Interviewer: The target is a SUKH-4 family immunity protein from Actinomycetes, possibly just one domain of it. The site is a helical surface mixing nonpolar and charged side chains, and the binder is a nanobody.

The target sequence is: MESDDAIERALTPLRPITYAKIPVEGRWRKPPFPDHLLDGRTVAVVCEDSGISLLGVDRDGGEVLIVGADEGPRPVNRSAALLVACAEVFRKARREAKRAEDDDEELEAIAARTLAAFAEIDPHAVRDENQVWSVAAEELGYGL

The starting nanobody is: EVQLVESGGGLVQAGGSLRLSCVASGIGYNLDYMAWYRQPPGNERDWVATIVLDIEIYADSVKGRFTVSRDNAKNTLYLQMNSLEPEDTATYYCWDALKDIWGQGTLVTVSS

Folding the sequences together gives this model.
């Protein structure tokens, strides 16, 4: 069972959390995290875009999920620790993309390297082209 | 039963170095998701460093002075602490982020 303290300890390296670190919309919460029930799962809400989506941590097993208004939960990472690892890769990749400016060839290389790094860290996070980290990596190729 | 045991703490002069060890009990222990915390006397635990797979992340107060690493053959996590300052005085704990398990701590005292 993932406690509020364990979730917060895992997220601590990224605090304060911004779009540049984890590219999801909403307000990032501090403990206590409200629970959200999904198909018999209890999910701690760590970020919420009111009426649109939430990002949560499954209290049984620690999976990170995103839930939209019109669909069931979709995986983000197998754990909060892996979310943090991907966020650190993404932060560094964003700095590289910013330095590359309008160099389309370098931007595409950054996107490809970043997607590969995500897959190496957590294949679960990038199985589908529409997942948070898959989209984040692709968008680096378009420039910041 | 899985345990984490820190060692290597002690008294050191400002500017000195120490290497802390955190030994995990259990065959094939997974050290991929580990962190160091410290608790200064009379204060709450503060985050020091995190290692997730090959990704190292440090608190601003220790960047460039401390290095986290692991030796999987020995089931051991390390914290190399250089250029120690009196403000680094604390009990240091290793934490397994996956299992939510703490060690019992090792005291580091940095004298001026």
């Amino acid at each position: 069972m993932e406690s509020d303290d364990a979730i917060e300890r895992a997220l601590t390296p990224l605090r304060p959390i911004t779009y540049a670190k984890i590219p999801v919309e909403g307000r990032w919460r501090k403990p206590p995290f409200p629970d959200h029930l999904l198909d018999g799962r209890t999910v701690a809400v760590v970020c919420e875009d009111s009426g649109i989506s939430l990002l949560g941590v499954d209290r049984d097993g620690g999976e990170v999920l995103i839930v939209g208004a019109d669909e069931g939960p979709r995986p983000v990472n197998r754990s909060a620790a892996l979310l943090v690892a991907c966020a650190e890769v993404f932060r560094k990749a964003r700095r590289e993309a910013k330095r590359a400016e309008d160099d389309d060839e370098e931007l595409e290389a950054i996107a490809a390297r970043t997607l590969a790094a995500f897959a190496e860290i957590d294949p679960h996070a990038v199985r589908d082209e529409n997942q948070v980290w898959s989209v984040a990596a692709e968008e680096l190729g378009y420039g910041l | 039963e899985v345990q984490l045991v820190e060692s290597g703490g002690g008294l050191v002069q400002a500017g000195g170095s120490l290497r802390l060890s955190c030994v995990a009990s259990g065959i094939g222990y997974n050290l991929d998701y580990m962190a160091w915390y410290r608790q200064p006397p009379g204060n709450e635990r503060d985050w020091v460093a995190t290692i997730v797979l090959d990704i190292e992340i440090y608190a601003d107060s220790v960047k460039g002075r401390f290095t986290v690493s692991r030796d999987n053959a020995k089931n051991t996590l390390y914290l190399q602490m250089n250029s120690l300052e009196p403000e680094d005085t604390a009990t240091y704990y290793c934490w397994d982020a996956l299992k939510d398990i703490w060690g019992q701590g090792t005291l580091v005292t940095v004298s001026s």

How do they meet?

Designer: Every structure and outcome here is a computer prediction, with nothing measured. Numbering runs sequentially along each chain, without an antibody scheme.

The binder's CDR3 gathers around target Arg9: Trp95 lies against it and Ala10, while Asp100 forms a salt bridge with it and touches Ala6. Framework residues Tyr37 and Trp102 also meet Arg9, and Trp47 covers target Thr12 and Pro13. CDR1 and CDR2 spread over target Pro13, Ala81, Leu82, Ala85, Glu88 and Ile121. Each round alters the best design so far, called the template.

Interviewer: What happens with I55H/D100I?

Designer: The pair is predicted to bind far more weakly. In the template, CDR2's Ile55 rests against target Ala85 and Glu88, and Asp100 pairs with Arg9. Isoleucine cannot make that salt bridge, and histidine brings polarity beside Ala85. Either could hurt, but the variant has no reliable pose to inspect.

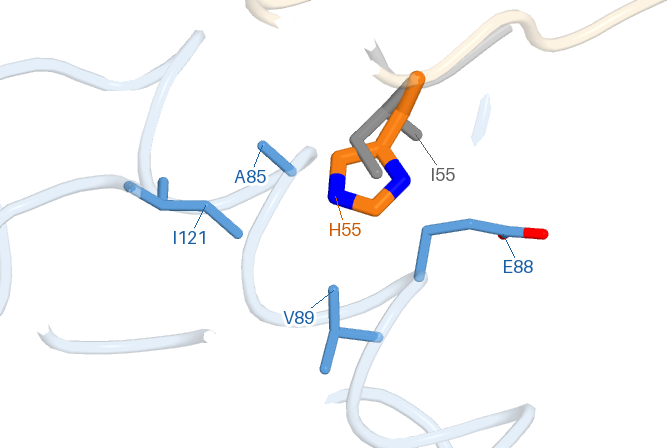
I55H overlaid on the template's pose, with the old side chain gray, the new one orange, and target Ala85, Glu88, Val89 and Ile121 blue. In every panel, a dashed line is a polar contact in that particular model; a bond that most other predictions lack is treated as absent in the text.

Interviewer: And V52N/I55A, both in CDR2?

Designer: That is computed to be strongly unfavorable. The binder's Val52 normally covers target Ala81 and Ala85, whose methyl groups offer asparagine no hydrogen bonds. Alanine at 55 has less reach toward Ala85 and Glu88. Lost nonpolar contact is plausible, though no dependable complex emerges.

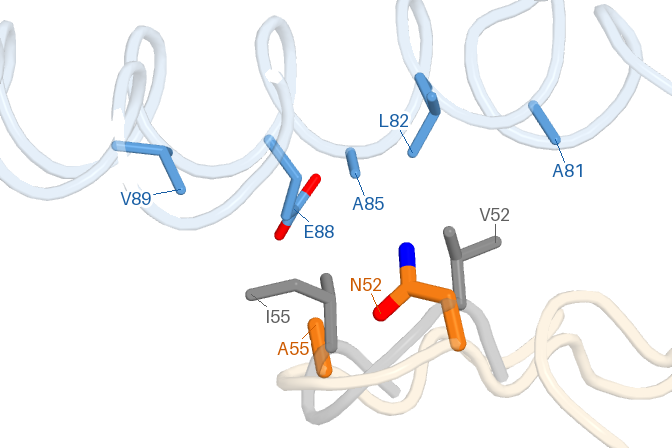
V52N/I55A overlaid on the template's pose, near target Ala81, Ala85 and Glu88.

Interviewer: What about W95N/D100Y in CDR3?

Designer: It underperforms badly in silico. The changes remove both the tryptophan ring lying against target Arg9 and the carboxylate balancing its charge. Arginine generally suits both kinds of partner, but the pose is uncertain and the two losses cannot be separated.

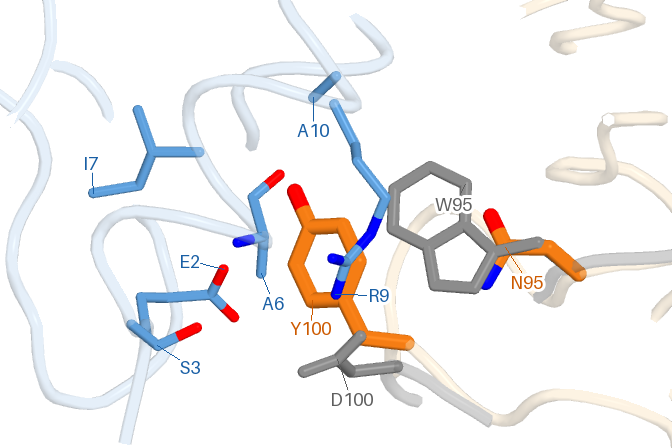
W95N/D100Y overlaid on the template's pose, near target Ala6, Arg9 and Ala10.

Interviewer: How does Y33I/T50I fare?

Designer: Much weaker binding is predicted. CDR1's Tyr33 lies on target Ala81 and Leu82, and CDR2's Thr50 meets Pro13. Isoleucine may be a poor substitute for the flat ring, or too bulky in place of threonine. Without a trustworthy pose, both remain guesses.

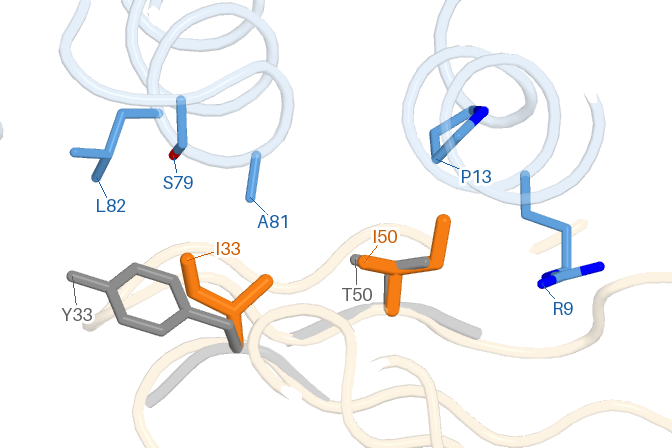
Y33I/T50I overlaid on the template's pose, near target Pro13, Ala81 and Leu82.

Interviewer: What does Y33F/I55V do?

Designer: It is computed to be very unfavorable, with no settled binding position. Only a hydroxyl leaves the ring beside target Ala81 and Leu82, and only a methyl leaves the side chain beside Ala85 and Glu88. Those contacts don't explain so large a drop.

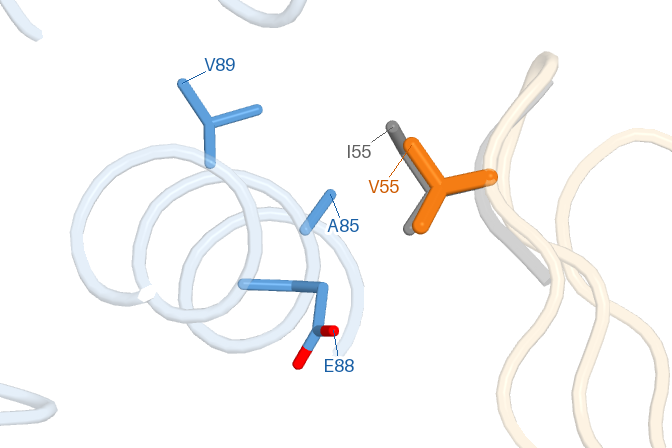
I55V overlaid on the template's pose, near target Ala85, Glu88 and Val89.

Interviewer: And Y33F/V52I?

Designer: This pair is predicted to bind more tightly and becomes the template. Phe33 keeps the contacts with target Ala81 and Leu82, so these don't need the hydroxyl. Ile52 retains Ala81 and Ala85 and also reaches Val84. Its extra carbon may cover this nonpolar patch more fully, although neither change is tested alone.

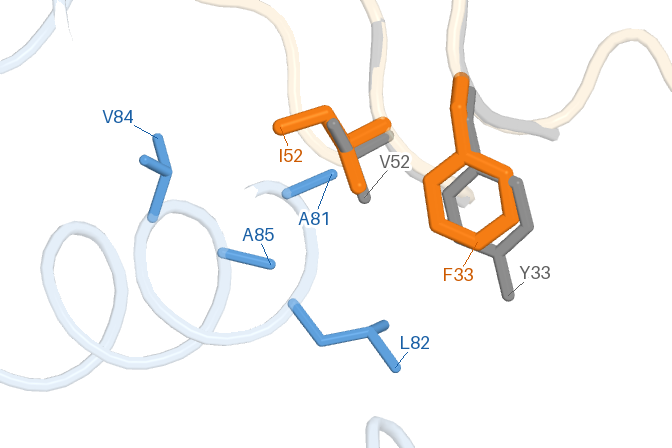
Y33F/V52I with target Ala81, Leu82, Val84 and Ala85.

Interviewer: What comes of D32K/I55V?

Designer: In silico, it underperforms the new template by a wide margin. CDR1's Asp32 has no lasting contact with the target, and valine again shortens the side chain facing target Ala85 and Glu88. The variant cannot be placed reliably, so the cause is unclear.

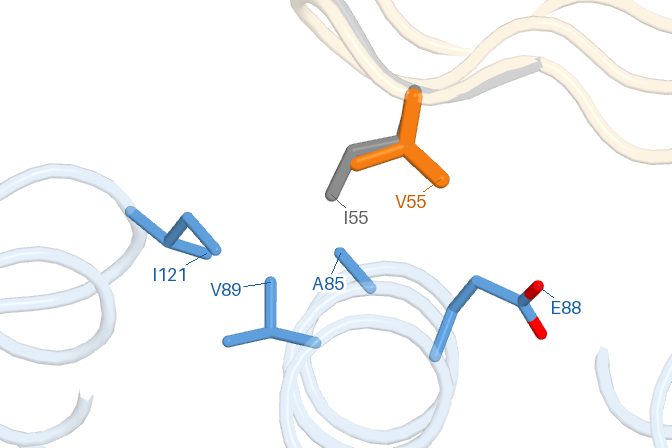
I55V overlaid on the template's pose, near target Ala85, Glu88 and Ile121.

Interviewer: How about I55V/E56L?

Designer: That is computed to be favorable, and both changes carry forward. Val55 holds on to target Ala85 and Glu88 and adds Ile121. Leu56 only grazes target Glu88 and Lys92, where Glu56 has no stable contact, and binder Tyr37 stops resting on Arg9.

Removing a negative charge near Glu88 may help. Since I55V also appears in two large losses, its effect seems to depend on the accompanying changes.

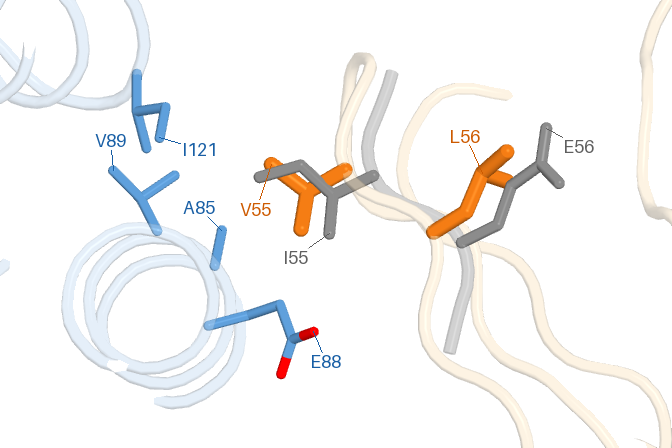
I55V/E56L with target Ala85, Glu88, Val89 and Ile121.

Interviewer: What is the result for D32K/D54S/L98E?

Designer: It outperforms the template in silico and replaces it. These positions, in CDR1, CDR2 and CDR3 respectively, make no persistent target contact before or after. Binder Tyr37 returns to target Arg9, so an indirect effect on loop shape or charge is possible, but direct contacts don't explain the gain. Lys32 and Val55, unfavorable together earlier, now coexist in the template.

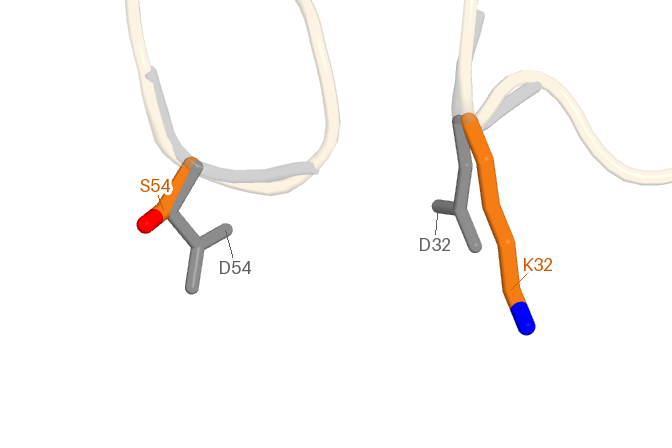
D32K and D54S, with no target residue close enough to be drawn.

Interviewer: And the round with F33M/L53R?

Designer: Predicted binding is weaker, so the template stays. Met33 touches target Leu82, as Phe33 does in this template. In CDR2, Leu53's nonpolar contact with target Ile121 gives way to a hydrogen bond from Arg53 to that residue's backbone. The bond may not repay the lost packing, or flexible methionine may fit less well than a ring.

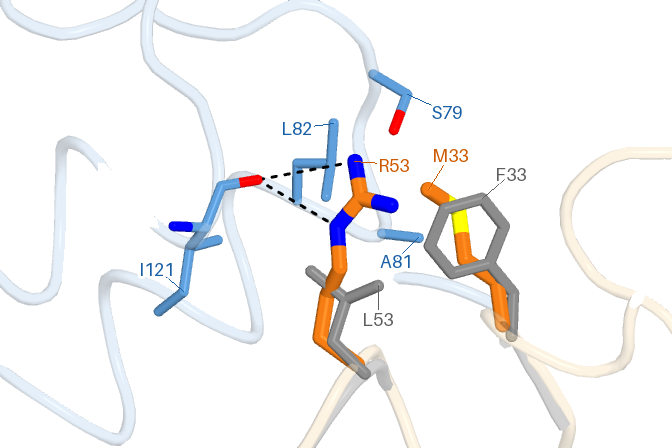
F33M/L53R with target Ala81, Leu82 and Ile121.

Interviewer: Where does F33I/I52Q land?

Designer: It is computed to be highly unfavorable and yields no credible pose. The ring beside target Leu82 goes, and a polar amide replaces the isoleucine covering Ala81, Val84 and Ala85. As with asparagine earlier, polarity at binder position 52 probably suits that patch poorly, though another change again clouds the reading.

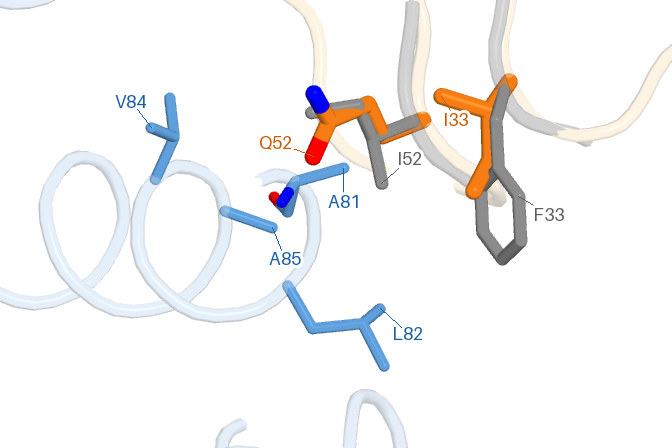
F33I/I52Q with target Ala81, Leu82, Val84 and Ala85.

Interviewer: What about T50I/L53I/L56F?

Designer: This variant is predicted to bind much more weakly. Ile50 still meets target Pro13, but Ile53 merely brushes Leu82 and Ile121, and Phe56 finds no regular partner. Although Val55 picks up Ile121, a contact the current template lacks, binder Trp47, Ile57 and Trp102 lose target Thr12, Pro13 and Arg9, respectively. All the new side chains are hydrophobic, which suggests that shape matters as well.

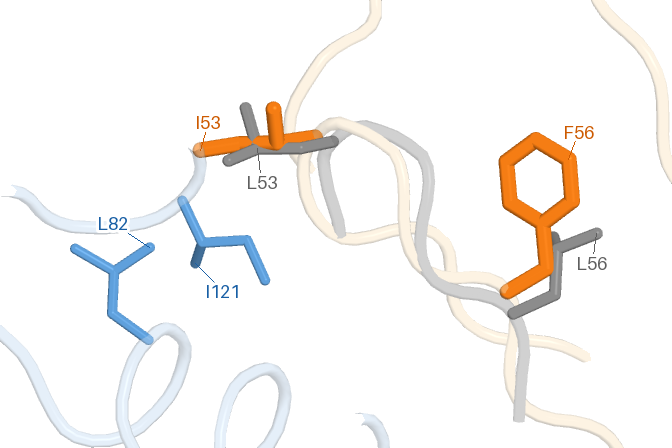
L53I and L56F with target Leu82 and Ile121.

Interviewer: How does L53I/V55N compare?

Designer: It underperforms severely in silico, leaving the binding position unresolved. Isoleucine moves the branch point of the side chain facing target Ile121, and asparagine puts an amide where valine meets Ala85 and Glu88. Either might loosen the fit of CDR2.

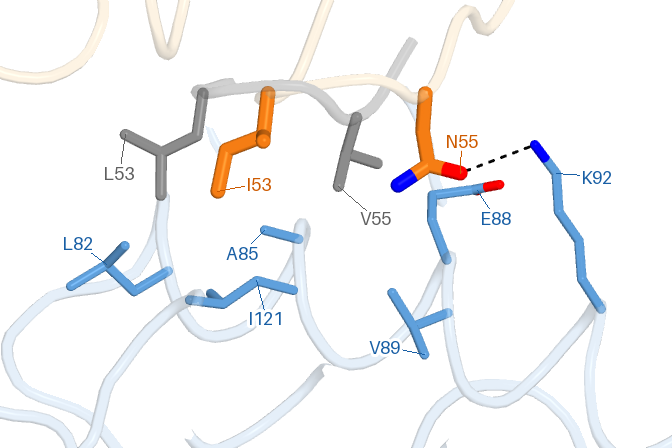
L53I/V55N with target Leu82, Ala85, Glu88 and Ile121.

Interviewer: And F33L/L53R/I57P?

Designer: The combination is computed to be sharply unfavorable, without a convincing pose. It replaces the ring on target Leu82, the leucine on Ile121, and CDR2's Ile57, which spans Pro13 and Glu88. Proline also restricts the backbone and might distort the binder there, but no single change can be blamed.

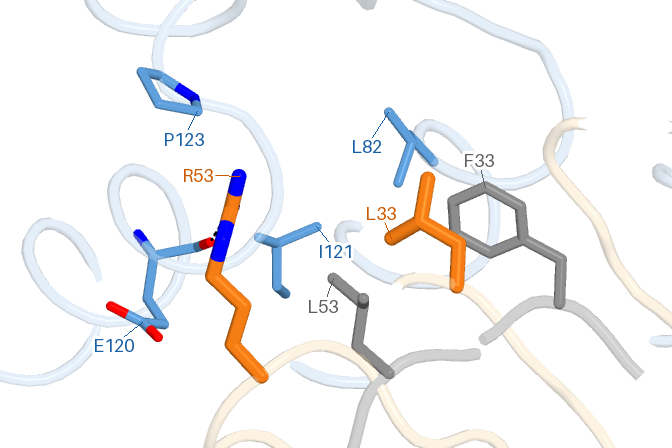
F33L and L53R with target Leu82, Glu120, Ile121 and Pro123.

Interviewer: What happens with F33Y/T50I?

Designer: It is predicted to bind far more weakly. Tyr33 keeps target Leu82 and Ile50 keeps Pro13, but binder Ile57 loses Pro13, just as with T50I/L53I/L56F. Every variant carrying T50I fares much worse, so the larger side chain may crowd its neighbor off the proline. That is an inference, since T50I never appears alone.

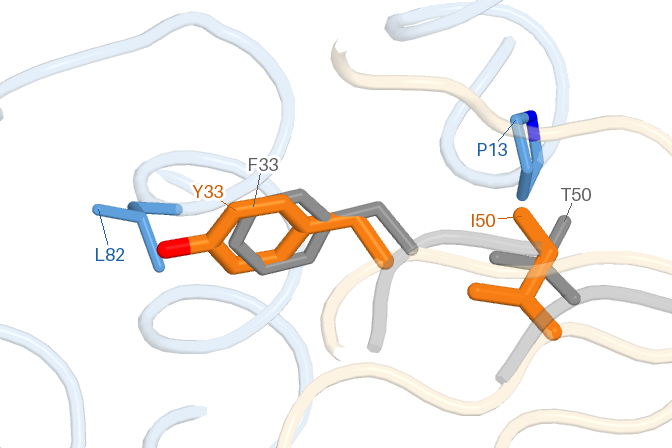
F33Y/T50I with target Pro13 and Leu82.

Interviewer: What does F33S/I57D give?

Designer: It underperforms heavily in silico, and the nanobody shifts. Ser33 gives up target Leu82 and only skims Ala85 and Ile121. Asp57 forms a salt bridge with target Arg91, but leaves Pro13 and sits against the similarly charged Glu88.

Binder Lys32 gains target Glu120, and Ile52 trades Ala81 for Glu88 and Ile121, while Trp47 loses Thr12 and Thr50 loses Pro13. The new contacts apparently cannot offset the repulsion and lost packing.

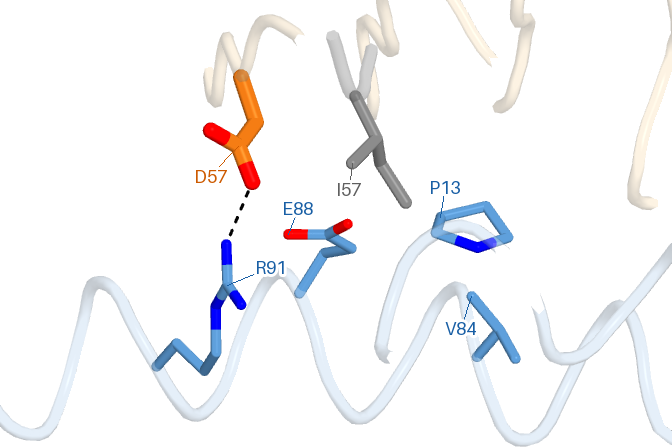
I57D with target Pro13, Val84, Glu88 and Arg91.

Interviewer: Which design comes out best overall?

Designer: The one carrying D32K/Y33F/V52I/D54S/I55V/E56L/L98E. It is predicted to bind far more tightly than the start, with a confidently modelled interface, although framework Lys63 lies near the similarly charged target Arg91.

Its sequence is: EVQLVESGGGLVQAGGSLRLSCVASGIGYNLKFMAWYRQPPGNERDWVATIILSVLIYADSVKGRFTVSRDNAKNTLYLQMNSLEPEDTATYYCWDAEKDIWGQGTLVTVSS

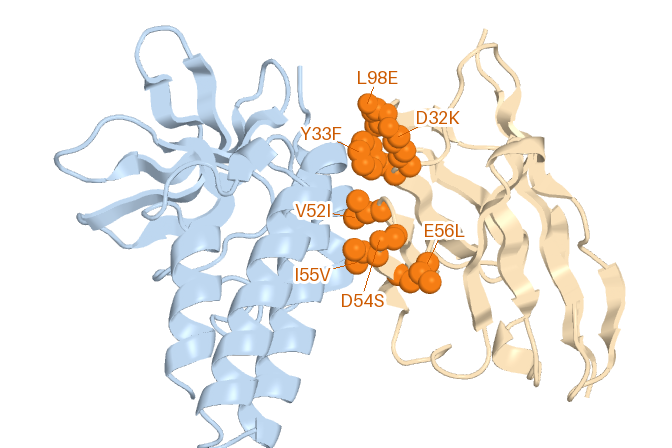
The whole final complex, with the target pale blue, the binder pale orange and side chains that differ from the start as orange spheres.

Interviewer: So what does this target want from a binder?

Designer: The predictions favor closely fitted nonpolar side chains: a ring at binder position 33 on target Leu82, isoleucine at 52 across Ala81, Val84 and Ala85, and leucine at 53 against Ile121. They favor aliphatic residues at 55 and 57 beside target Glu88, with valine at 55 succeeding only alongside Leu56. Binder Trp47, Thr50 and Ile57 surround target Pro13, while aromatic Tyr37, Trp95 and Trp102 and acidic Asp100 hold Arg9.

Because the changes come in groups, the cautions are tentative. The predictions argue against polar replacements at 52, 53, 55 or 57, losing the ring at 33, isoleucine at 50 or 53, and stripping target Arg9 of its partners. Here they favor preserving the nonpolar fit over trading it for a new hydrogen bond or salt bridge.